Engineer: The target is acyl carrier protein from Pseudomonas: MDNEALRNKLNVMIAEQLGISEQEVSRGYGGYGHTLENLGADEYDIISLLMALSGEFGISISDEDAQTLDTPKAIYEYILKQTKG

The starting nanobody, numbered sequentially along the chain, is: QVQLVESGGGLVQTGGSLRLSCAASGRTSSLAAIGWFRQAPGKEREFVSSIILQFGLTFYANSVKGRFTISRDNAKNTVYLQMNSLKAEDTAVYYCAALVEITRDFREPSAYDYWGQGTQVTVSS

The two are predicted to dock like this:
Amino acid sequence: MDNEALRNKLNVMIAEQLGISEQEVSRGYGGYGHTLENLGADEYDIISLLMALSGEFGISISDEDAQTLDTPKAIYEYILKQTKG
Amino acid sequence: QVQLVESGGGLVQTGGSLRLSCAASGRTSSLAAIGWFRQAPGKEREFVSSIILQFGLTFYANSVKGRFTISRDNAKNTVYLQMNSLKAEDTAVYYCAALVEITRDFREPSAYDYWGQGTQVTVSS
């Protein structure tokens, strides 16, 4: 899966979890790193999203790493590192 | 079945610190979160803090944020509540609780499947 396809897949997952459009998620990459909270995520949304990411990509997310995954950009960079790196 | 045993309660002065422990045993692999609730006399049981076991994400009631810290020791199936800058209002029986499935209601007592017996914390001036 190339980088653009991965980002698009992640945007779909985030959009579905938060009940927002993929375009809204994409604006979260706009160089300023909009947080999931700013995109409307509550505490449960964040927990549920991390569970979905862990299951979808077959990865374990450490306690330390989970605390850093607060923007779509951070999530994309993390998954890219865990799956291709 | 899961058993939860609290310890570490006691009497402490205002401004002091106390660390509570919650030891989990039994089918602990089924647990998704462990948390702390408290109940003062004449009041309903209220959320204090929780930790999501898969990711170590932590959550706090506003009244304790910045003063209390929840943590865990994965090797010992034990969760801790470090309570600093204690106030008289923190006086309560503290309960450890665990749940199997996380829902949007995870701050509510009704979401929790297993409960410890409680440990008394008394903060005096």

Analyst: All structures and binding effects here are predicted from modelled interfaces, not measured.

Engineer: Is predicted binding worse or better with the nanobody's glutamine 54 to tyrosine and phenylalanine 55 to isoleucine?

Analyst: Better, so this variant becomes the reference. In CDR2, Tyr54 rests on the target's Met51, which glutamine only grazed. Ile55 keeps target Leu50, Met51 and Ile61 but gives up Ala66. The binder's Leu57 gains target Ile46 and Ile47, and its Gly56 backbone hydrogen-bonds to target Gln67. A smaller residue at 55 may let the loop settle closer, though neither mutation is isolated.

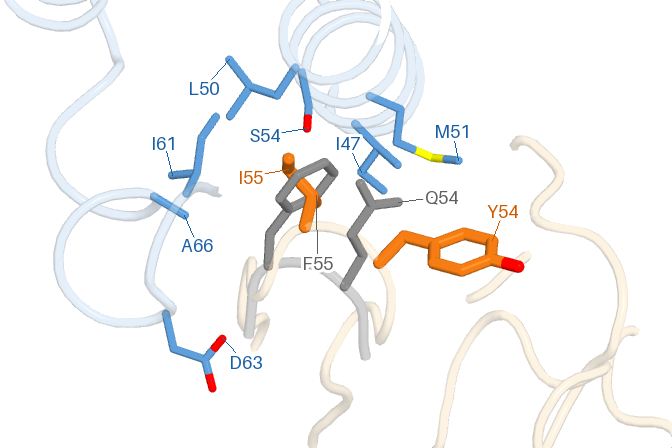
Glutamine 54 to tyrosine and phenylalanine 55 to isoleucine near target Leu50, Met51 and Ile61, with old side chains gray, new ones orange and target residues blue. Dashes in these pictures mark polar contacts in a single prediction; the description keeps to bonds found in a majority of the models.

Engineer: So if I introduce glycine 56 to asparagine, leucine 57 to phenylalanine and phenylalanine 106 to lysine, does binding go down?

Analyst: Yes, it is predicted to drop sharply, with no reliable placement on the target. In the reference, Leu57 fits against target Ile46, Ile47, Leu50 and Ala66, while Phe106 in CDR3 covers target Glu43 and Ile47. Added bulk could crowd CDR2, and lysine is a poor substitute for a hydrophobic ring.

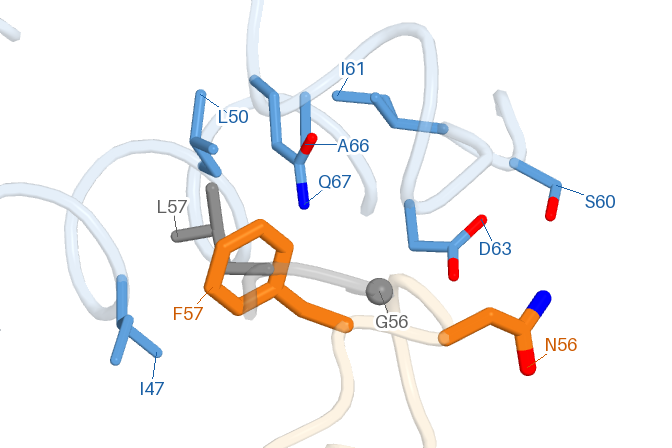
Glycine 56 to asparagine and leucine 57 to phenylalanine near target Ile47, Leu50, Ala66 and Gln67.

Engineer: Comment on whether leucine 57 to isoleucine, phenylalanine 59 to tyrosine and isoleucine 102 to glutamate favor or disfavor binding.

Analyst: Together they strongly disfavor predicted binding. All three original residues touch the target's Ile47. No dependable complex emerges, but glutamate plausibly suits neither that greasy side chain nor the acidic surface nearby.

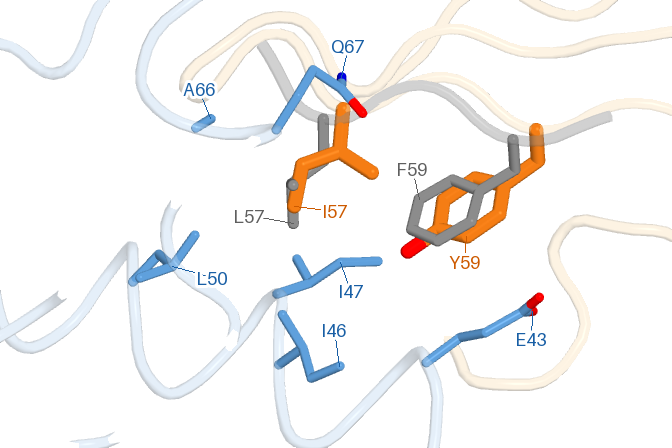
Leucine 57 to isoleucine and phenylalanine 59 to tyrosine near target Glu43, Ile47 and Leu50.

Engineer: I need a binder at least as good as the reference. Does isoleucine 102 to tryptophan with threonine 103 to methionine clear that bar?

Analyst: No, it is predicted to fall far short, and its position on the target is uncertain. Ile102 nestles against target Tyr44 and Ile47, whereas Thr103 only brushes Tyr44. Tryptophan may be too large for that space.

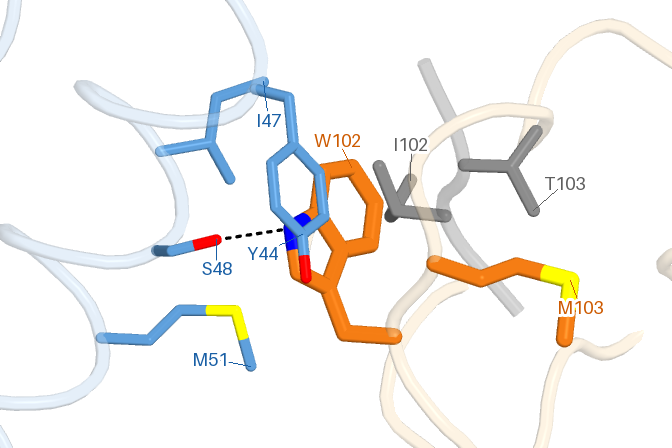
Isoleucine 102 to tryptophan and threonine 103 to methionine near target Tyr44 and Ile47.

Engineer: How does a variant with isoleucine 51 to leucine, leucine 57 to tyrosine and phenylalanine 59 to tyrosine fare against the reference?

Analyst: Much worse in the prediction, with no trustworthy binding mode. The binder's Ile51 hardly reaches target Asp63, so the tyrosines are likelier suspects. Both bring hydroxyls toward the hydrophobic patch around target Ile47.

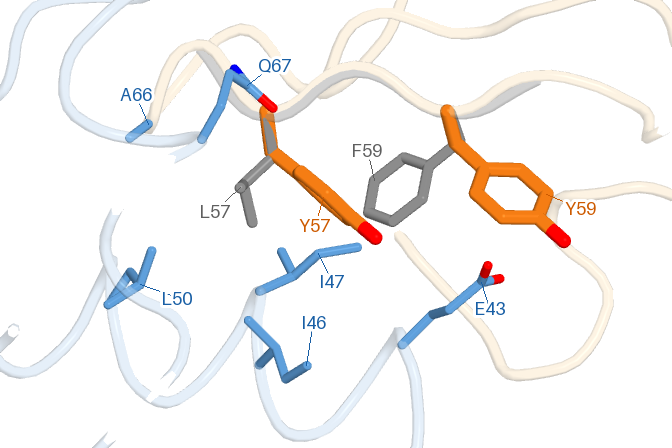
Leucine 57 and phenylalanine 59 to tyrosine, laid onto the reference pose near target Glu43, Ile47 and Leu50.

Engineer: Is binding worse or better with tyrosine 54 to phenylalanine, glycine 56 to glutamine and arginine 104 to leucine?

Analyst: Far worse, as modelled, and the complex is poorly defined. Arg104 forms salt bridges with target Asp42 and Asp45, which leucine cannot do. Replacing Gly56 might also strain the backbone that bonds to target Gln67. Phenylalanine keeps the ring that meets target Met51.

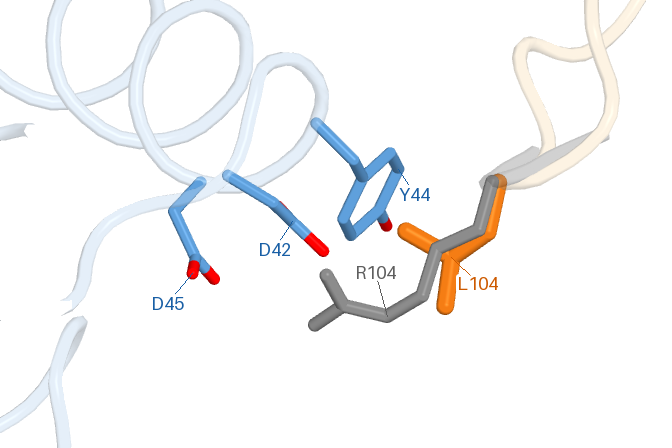
Arginine 104 to leucine, laid onto the reference pose beside target Asp42, Tyr44 and Asp45.

Engineer: If I introduce phenylalanine 59 to histidine and arginine 104 to valine, does binding go down?

Analyst: Yes, a steep drop is predicted, without a credible docked structure. Histidine is more polar than the ring lying on target Glu43 and Ile47. Valine lacks arginine's charge for the target's aspartates and probably its reach over Tyr44.

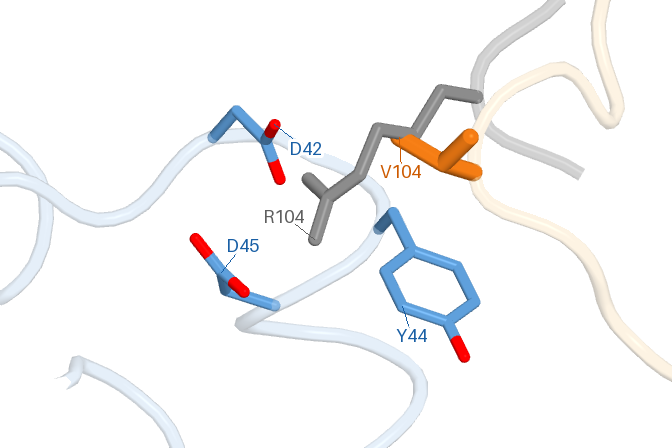
Arginine 104 to valine beside target Asp42, Tyr44 and Asp45.

Engineer: Do isoleucine 55 to phenylalanine and isoleucine 102 to proline favor or disfavor binding?

Analyst: They heavily disfavor it in the model, which cannot place this variant with confidence. Phe55 fits against target Leu50 and Met51 in the starting design, so suspicion falls more on proline. It could distort CDR3 where Ile102 meets target Tyr44 and Ile47.

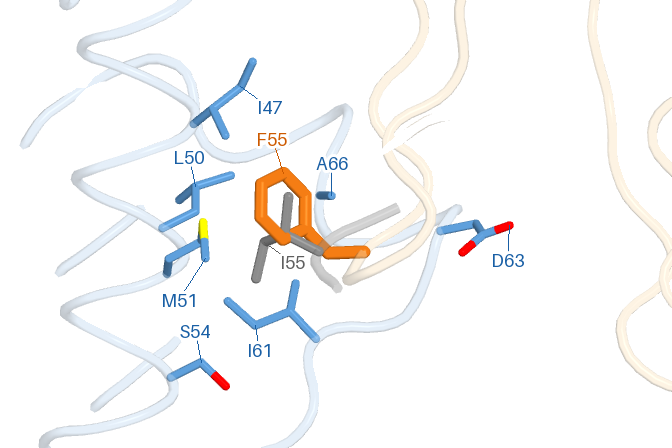
Isoleucine 55 to phenylalanine near target Leu50, Met51 and Ile61.

Engineer: Does isoleucine 55 to tyrosine with leucine 57 to lysine at least match the reference?

Analyst: No, its predicted binding falls well below. Tyr55 trades target Ile61 for packing and a backbone hydrogen bond at target Ile47, and the binder's Thr58 leans on target Gln67. But Lys57 retains only target Ala66, abandoning Ile46, Ile47 and Leu50. The lost hydrophobic cover probably outweighs the gains.

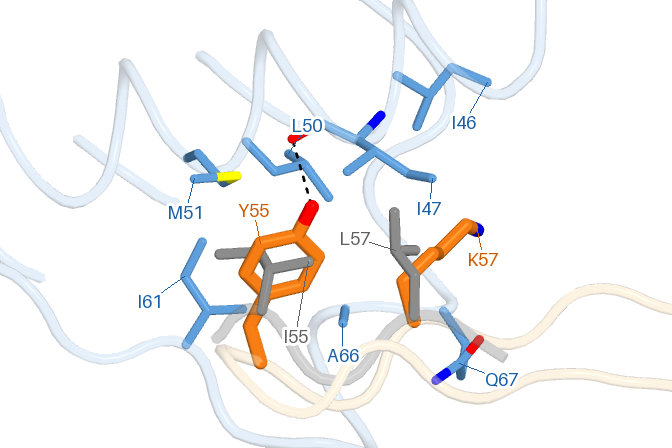
Isoleucine 55 to tyrosine and leucine 57 to lysine near target Ile46, Ile47, Leu50 and Ala66.

Engineer: How does threonine 58 to lysine with isoleucine 102 to valine fare?

Analyst: About equally in the prediction, so the reference stays. Lys58 keeps the backbone hydrogen bond to target Gln67 and swaps threonine's side-chain bond for packing. Val102, a smaller branched hydrophobe, still reaches target Tyr44 and Ile47.

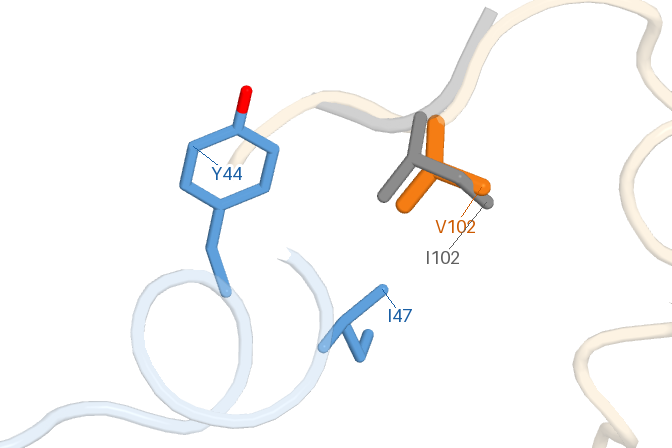
Isoleucine 102 to valine beside target Tyr44 and Ile47.

Engineer: Is binding worse or better with leucine 57 to phenylalanine, threonine 103 to isoleucine and phenylalanine 106 to leucine?

Analyst: Much worse, by prediction. Phe57 shifts toward target Glu43, leaving Leu50 and Ala66. Leu106 loses Glu43 and only skims target Ile47, which the binder's Phe59 also releases. Position 103 remains peripheral. The residues around Ile47 seem to depend on shape as well as hydrophobicity.

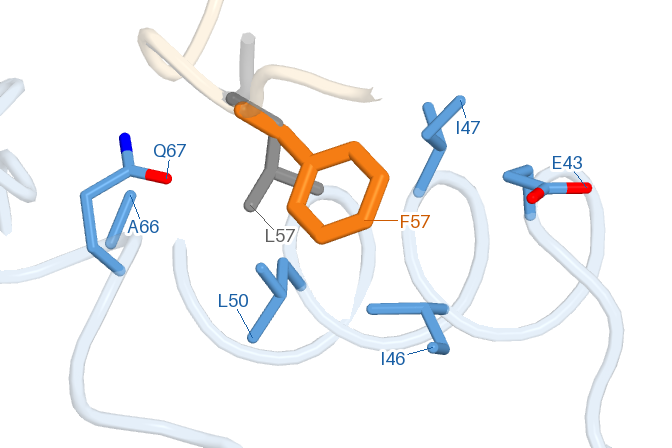
Leucine 57 to phenylalanine near target Glu43, Ile46, Ile47, Leu50 and Ala66.

Engineer: If I introduce isoleucine 102 to valine and arginine 107 to lysine, does binding go down?

Analyst: No, it is expected to hold about steady, and the reference is unchanged. Valine again preserves contact with target Tyr44 and Ile47. Lysine keeps arginine's salt bridge to target Glu43, suggesting either positive side chain serves at 107.

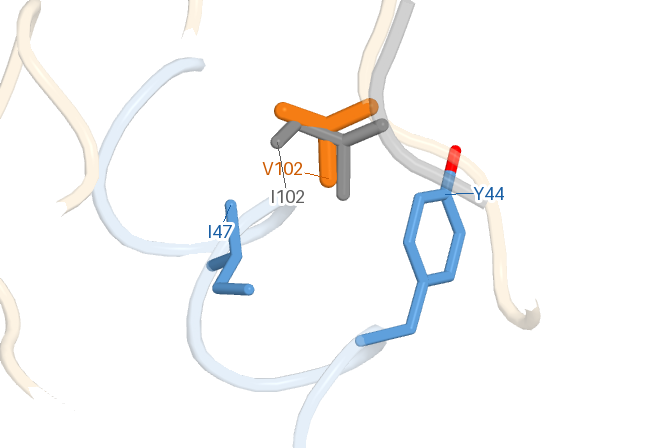
Isoleucine 102 to valine against target Tyr44 and Ile47.

Engineer: Comment on whether tyrosine 54 to glutamine, isoleucine 55 to valine and arginine 107 to lysine favor or disfavor binding.

Analyst: They favor predicted binding, and all three carry into the new reference. The restored Gln54 now packs against target Met51 and hydrogen-bonds to its backbone. Val55 holds target Leu50 and Met51 but lets go of Ile61, and Lys107 still pairs with target Glu43. The binder's Thr58 loses its backbone bond to target Gln67. Smaller valine may let glutamine approach more closely than at the start, but the credit cannot be divided.

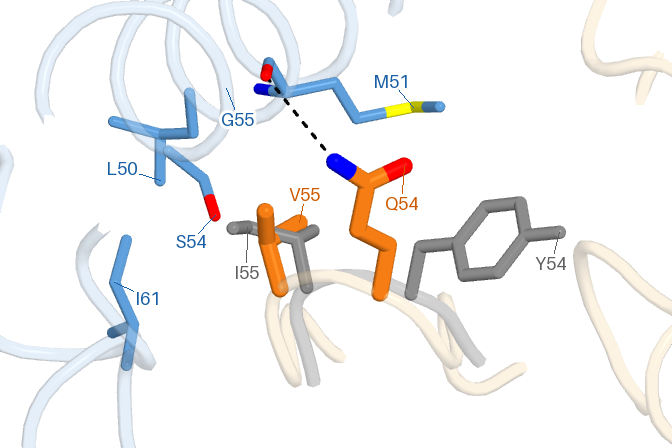
Tyrosine 54 to glutamine and isoleucine 55 to valine near target Leu50, Met51 and Ile61.

Engineer: Does a variant with valine 55, leucine 57 and phenylalanine 106 all changed to tyrosine clear this new bar?

Analyst: No, it is predicted to miss by a wide margin. Tyr55 leaves target Leu50 for Ser54, Tyr57 loses target Ile46, and Tyr106 exchanges its packing for a hydrogen bond to target Glu43. The binder also loses Gln54's packing on Met51, Gly56's bond to Gln67 and Ile102's contact with Ile47. The added bulk appears to unseat both loops.

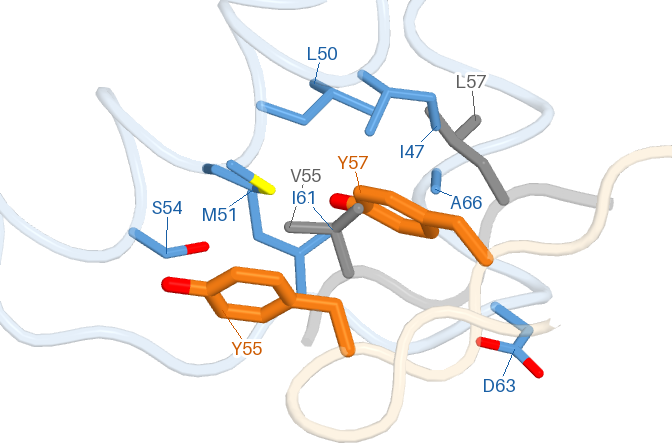
Valine 55 and leucine 57 to tyrosine near target Ile47, Leu50, Met51 and Ser54.

Engineer: How does glycine 56 to glutamine with phenylalanine 59 to isoleucine and threonine 103 to serine fare?

Analyst: Far worse, as computed. Ile59 keeps target Glu43 and Ile47, and Ser103 stays marginal. But Gln56 loses the backbone bond to target Gln67, and Leu57 comes off target Ile46, Leu50 and Ala66. CDR2 seems displaced, and Thr58's new hydrogen bonds to target Asp63 apparently fail to compensate.

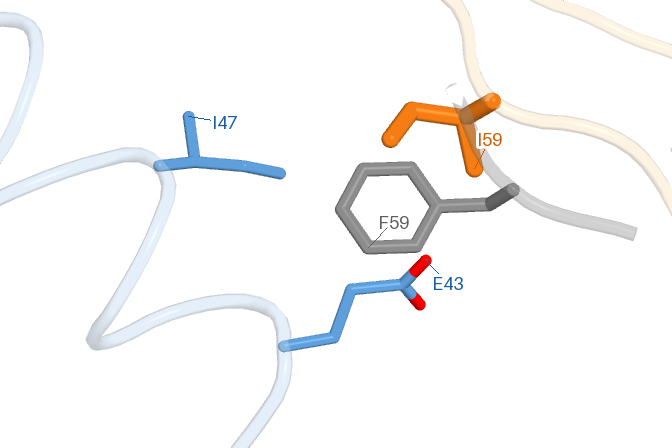
Phenylalanine 59 to isoleucine beside target Glu43 and Ile47.

Engineer: Is binding worse or better with arginine 104 to glycine, phenylalanine 106 to tyrosine and lysine 107 to glycine?

Analyst: Far worse in the model, with no convincing arrangement of the pair. The glycines remove CDR3's salt bridges to target Asp42, Glu43 and Asp45 and may loosen the loop. Tyrosine also adds polarity beside target Ile47.

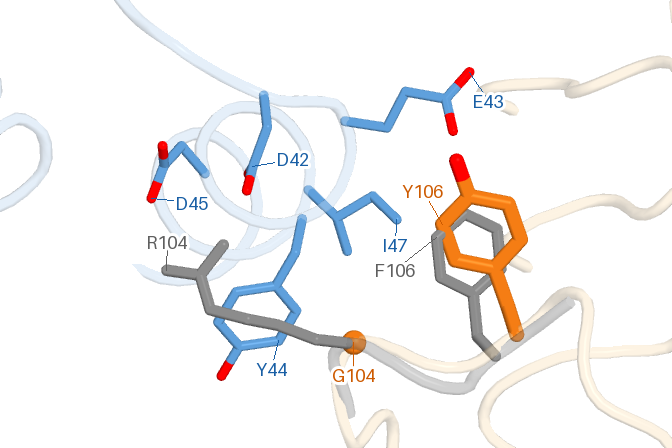
Arginine 104 to glycine and phenylalanine 106 to tyrosine, laid onto the reference pose near target Asp42, Glu43, Asp45 and Ile47.

Engineer: If I introduce glutamine 54 to valine, threonine 103 to phenylalanine and arginine 104 to methionine, does binding go down?

Analyst: Yes, it is predicted to drop, though not drastically. Val54 loses the hydrogen bond and most contact with target Met51. Met104 gives up the salt bridges but still lies on target Tyr44, which Phe103 scarcely touches. That retained packing, with Thr58's renewed backbone bond to target Gln67, may cushion the loss.

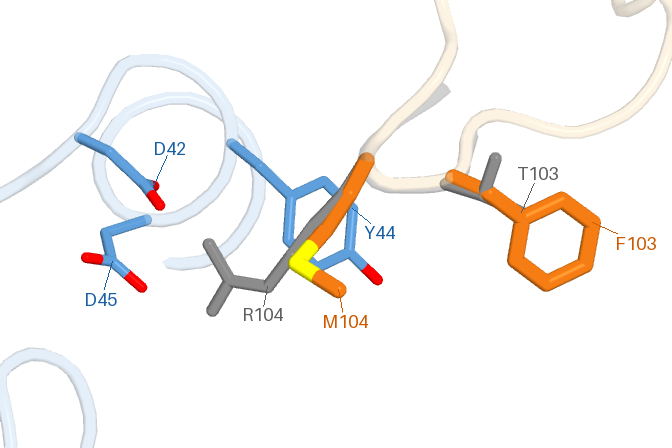
Threonine 103 to phenylalanine and arginine 104 to methionine near target Asp42, Tyr44 and Asp45.

Engineer: Do leucine 57 to valine and phenylalanine 106 to lysine favor or disfavor binding?

Analyst: They strongly disfavor predicted binding. Lys106 gains a salt bridge to target Glu43 and still touches Ile47. Val57, however, loses target Ile46 and Ile47 and only brushes Leu50 and Ala66. Valine looks too short to fill this hydrophobic site.

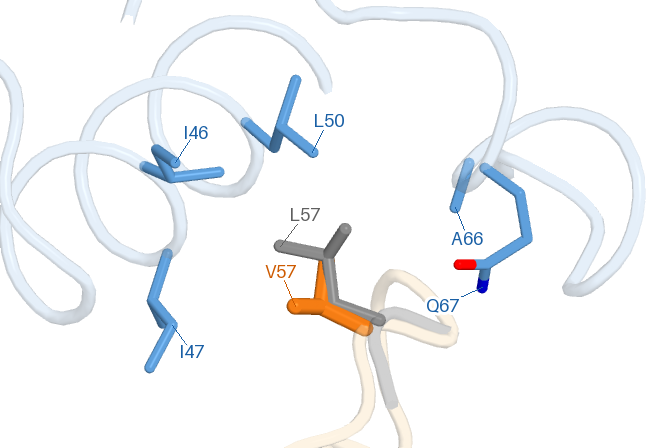
Leucine 57 to valine near target Ile46, Ile47, Leu50 and Ala66.

Engineer: Is valine 55 to glutamate with phenylalanine 59 to arginine at least as good as the reference?

Analyst: No, it falls far short in the prediction. Arg59 keeps its packing and adds a salt bridge to target Glu43, but Glu55 loses target Leu50. Thr58 engages target Asp63, while Gln54 stops packing on target Met51, Gly56 releases Gln67 and Leu57 leaves Ile46. A charge on the hydrophobic patch may push CDR2 out of place.

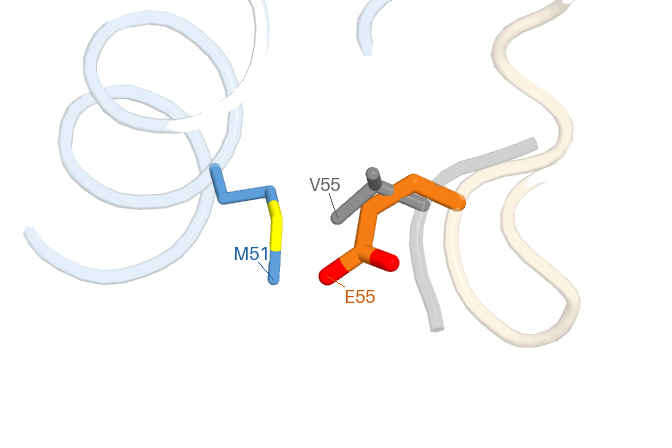
Valine 55 to glutamate beside target Met51, with the old binder laid onto the new pose.

Engineer: Which design is best overall?

Analyst: The one differing from the start by phenylalanine 55 to valine and arginine 107 to lysine. It is predicted to bind far better, with a confidently modelled interface: QVQLVESGGGLVQTGGSLRLSCAASGRTSSLAAIGWFRQAPGKEREFVSSIILQVGLTFYANSVKGRFTISRDNAKNTVYLQMNSLKAEDTAVYYCAALVEITRDFKEPSAYDYWGQGTQVTVSS

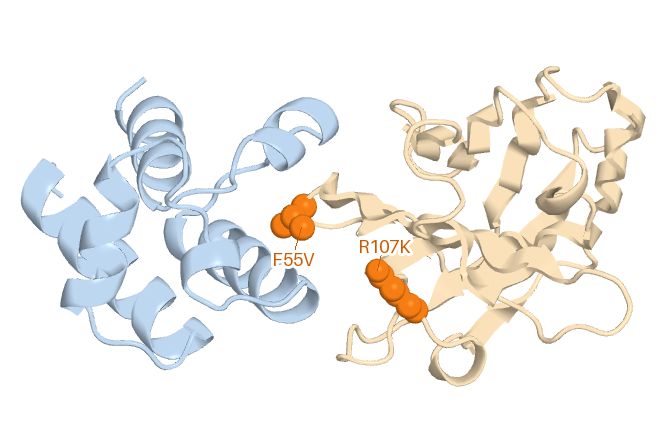
The whole final complex, target pale blue and binder pale orange, with side chains that differ from the start as orange spheres.

Engineer: What does this target want from a binder?

Analyst: The predictions favor close hydrophobic packing bordered by positive charge, though every variant combines mutations, so individual preferences are inferences. The binder's Ile52, Leu57, Phe59, Ile102 and Phe106 surround target Ile47. Leucine seems the right shape at 57, a small branched hydrophobe suits 55 against target Leu50 and Met51, and either isoleucine or valine serves at 102.

At the edges, the models favor Gln54 bonding to the target's Met51 backbone, with Gly56 and Thr58 bonding to target Gln67. They pair Arg104 with target Asp42 and Asp45, lysine or arginine at 107 with target Glu43, and framework Arg72 with target Asp63.

The predictions argue against replacing Gly56, Leu57, Phe59 or Phe106, putting bulk, proline or negative charge at 102, putting tyrosine or glutamate at 55, and removing the charge at 104. Variants that gain a salt bridge while giving up hydrophobic packing come out far behind.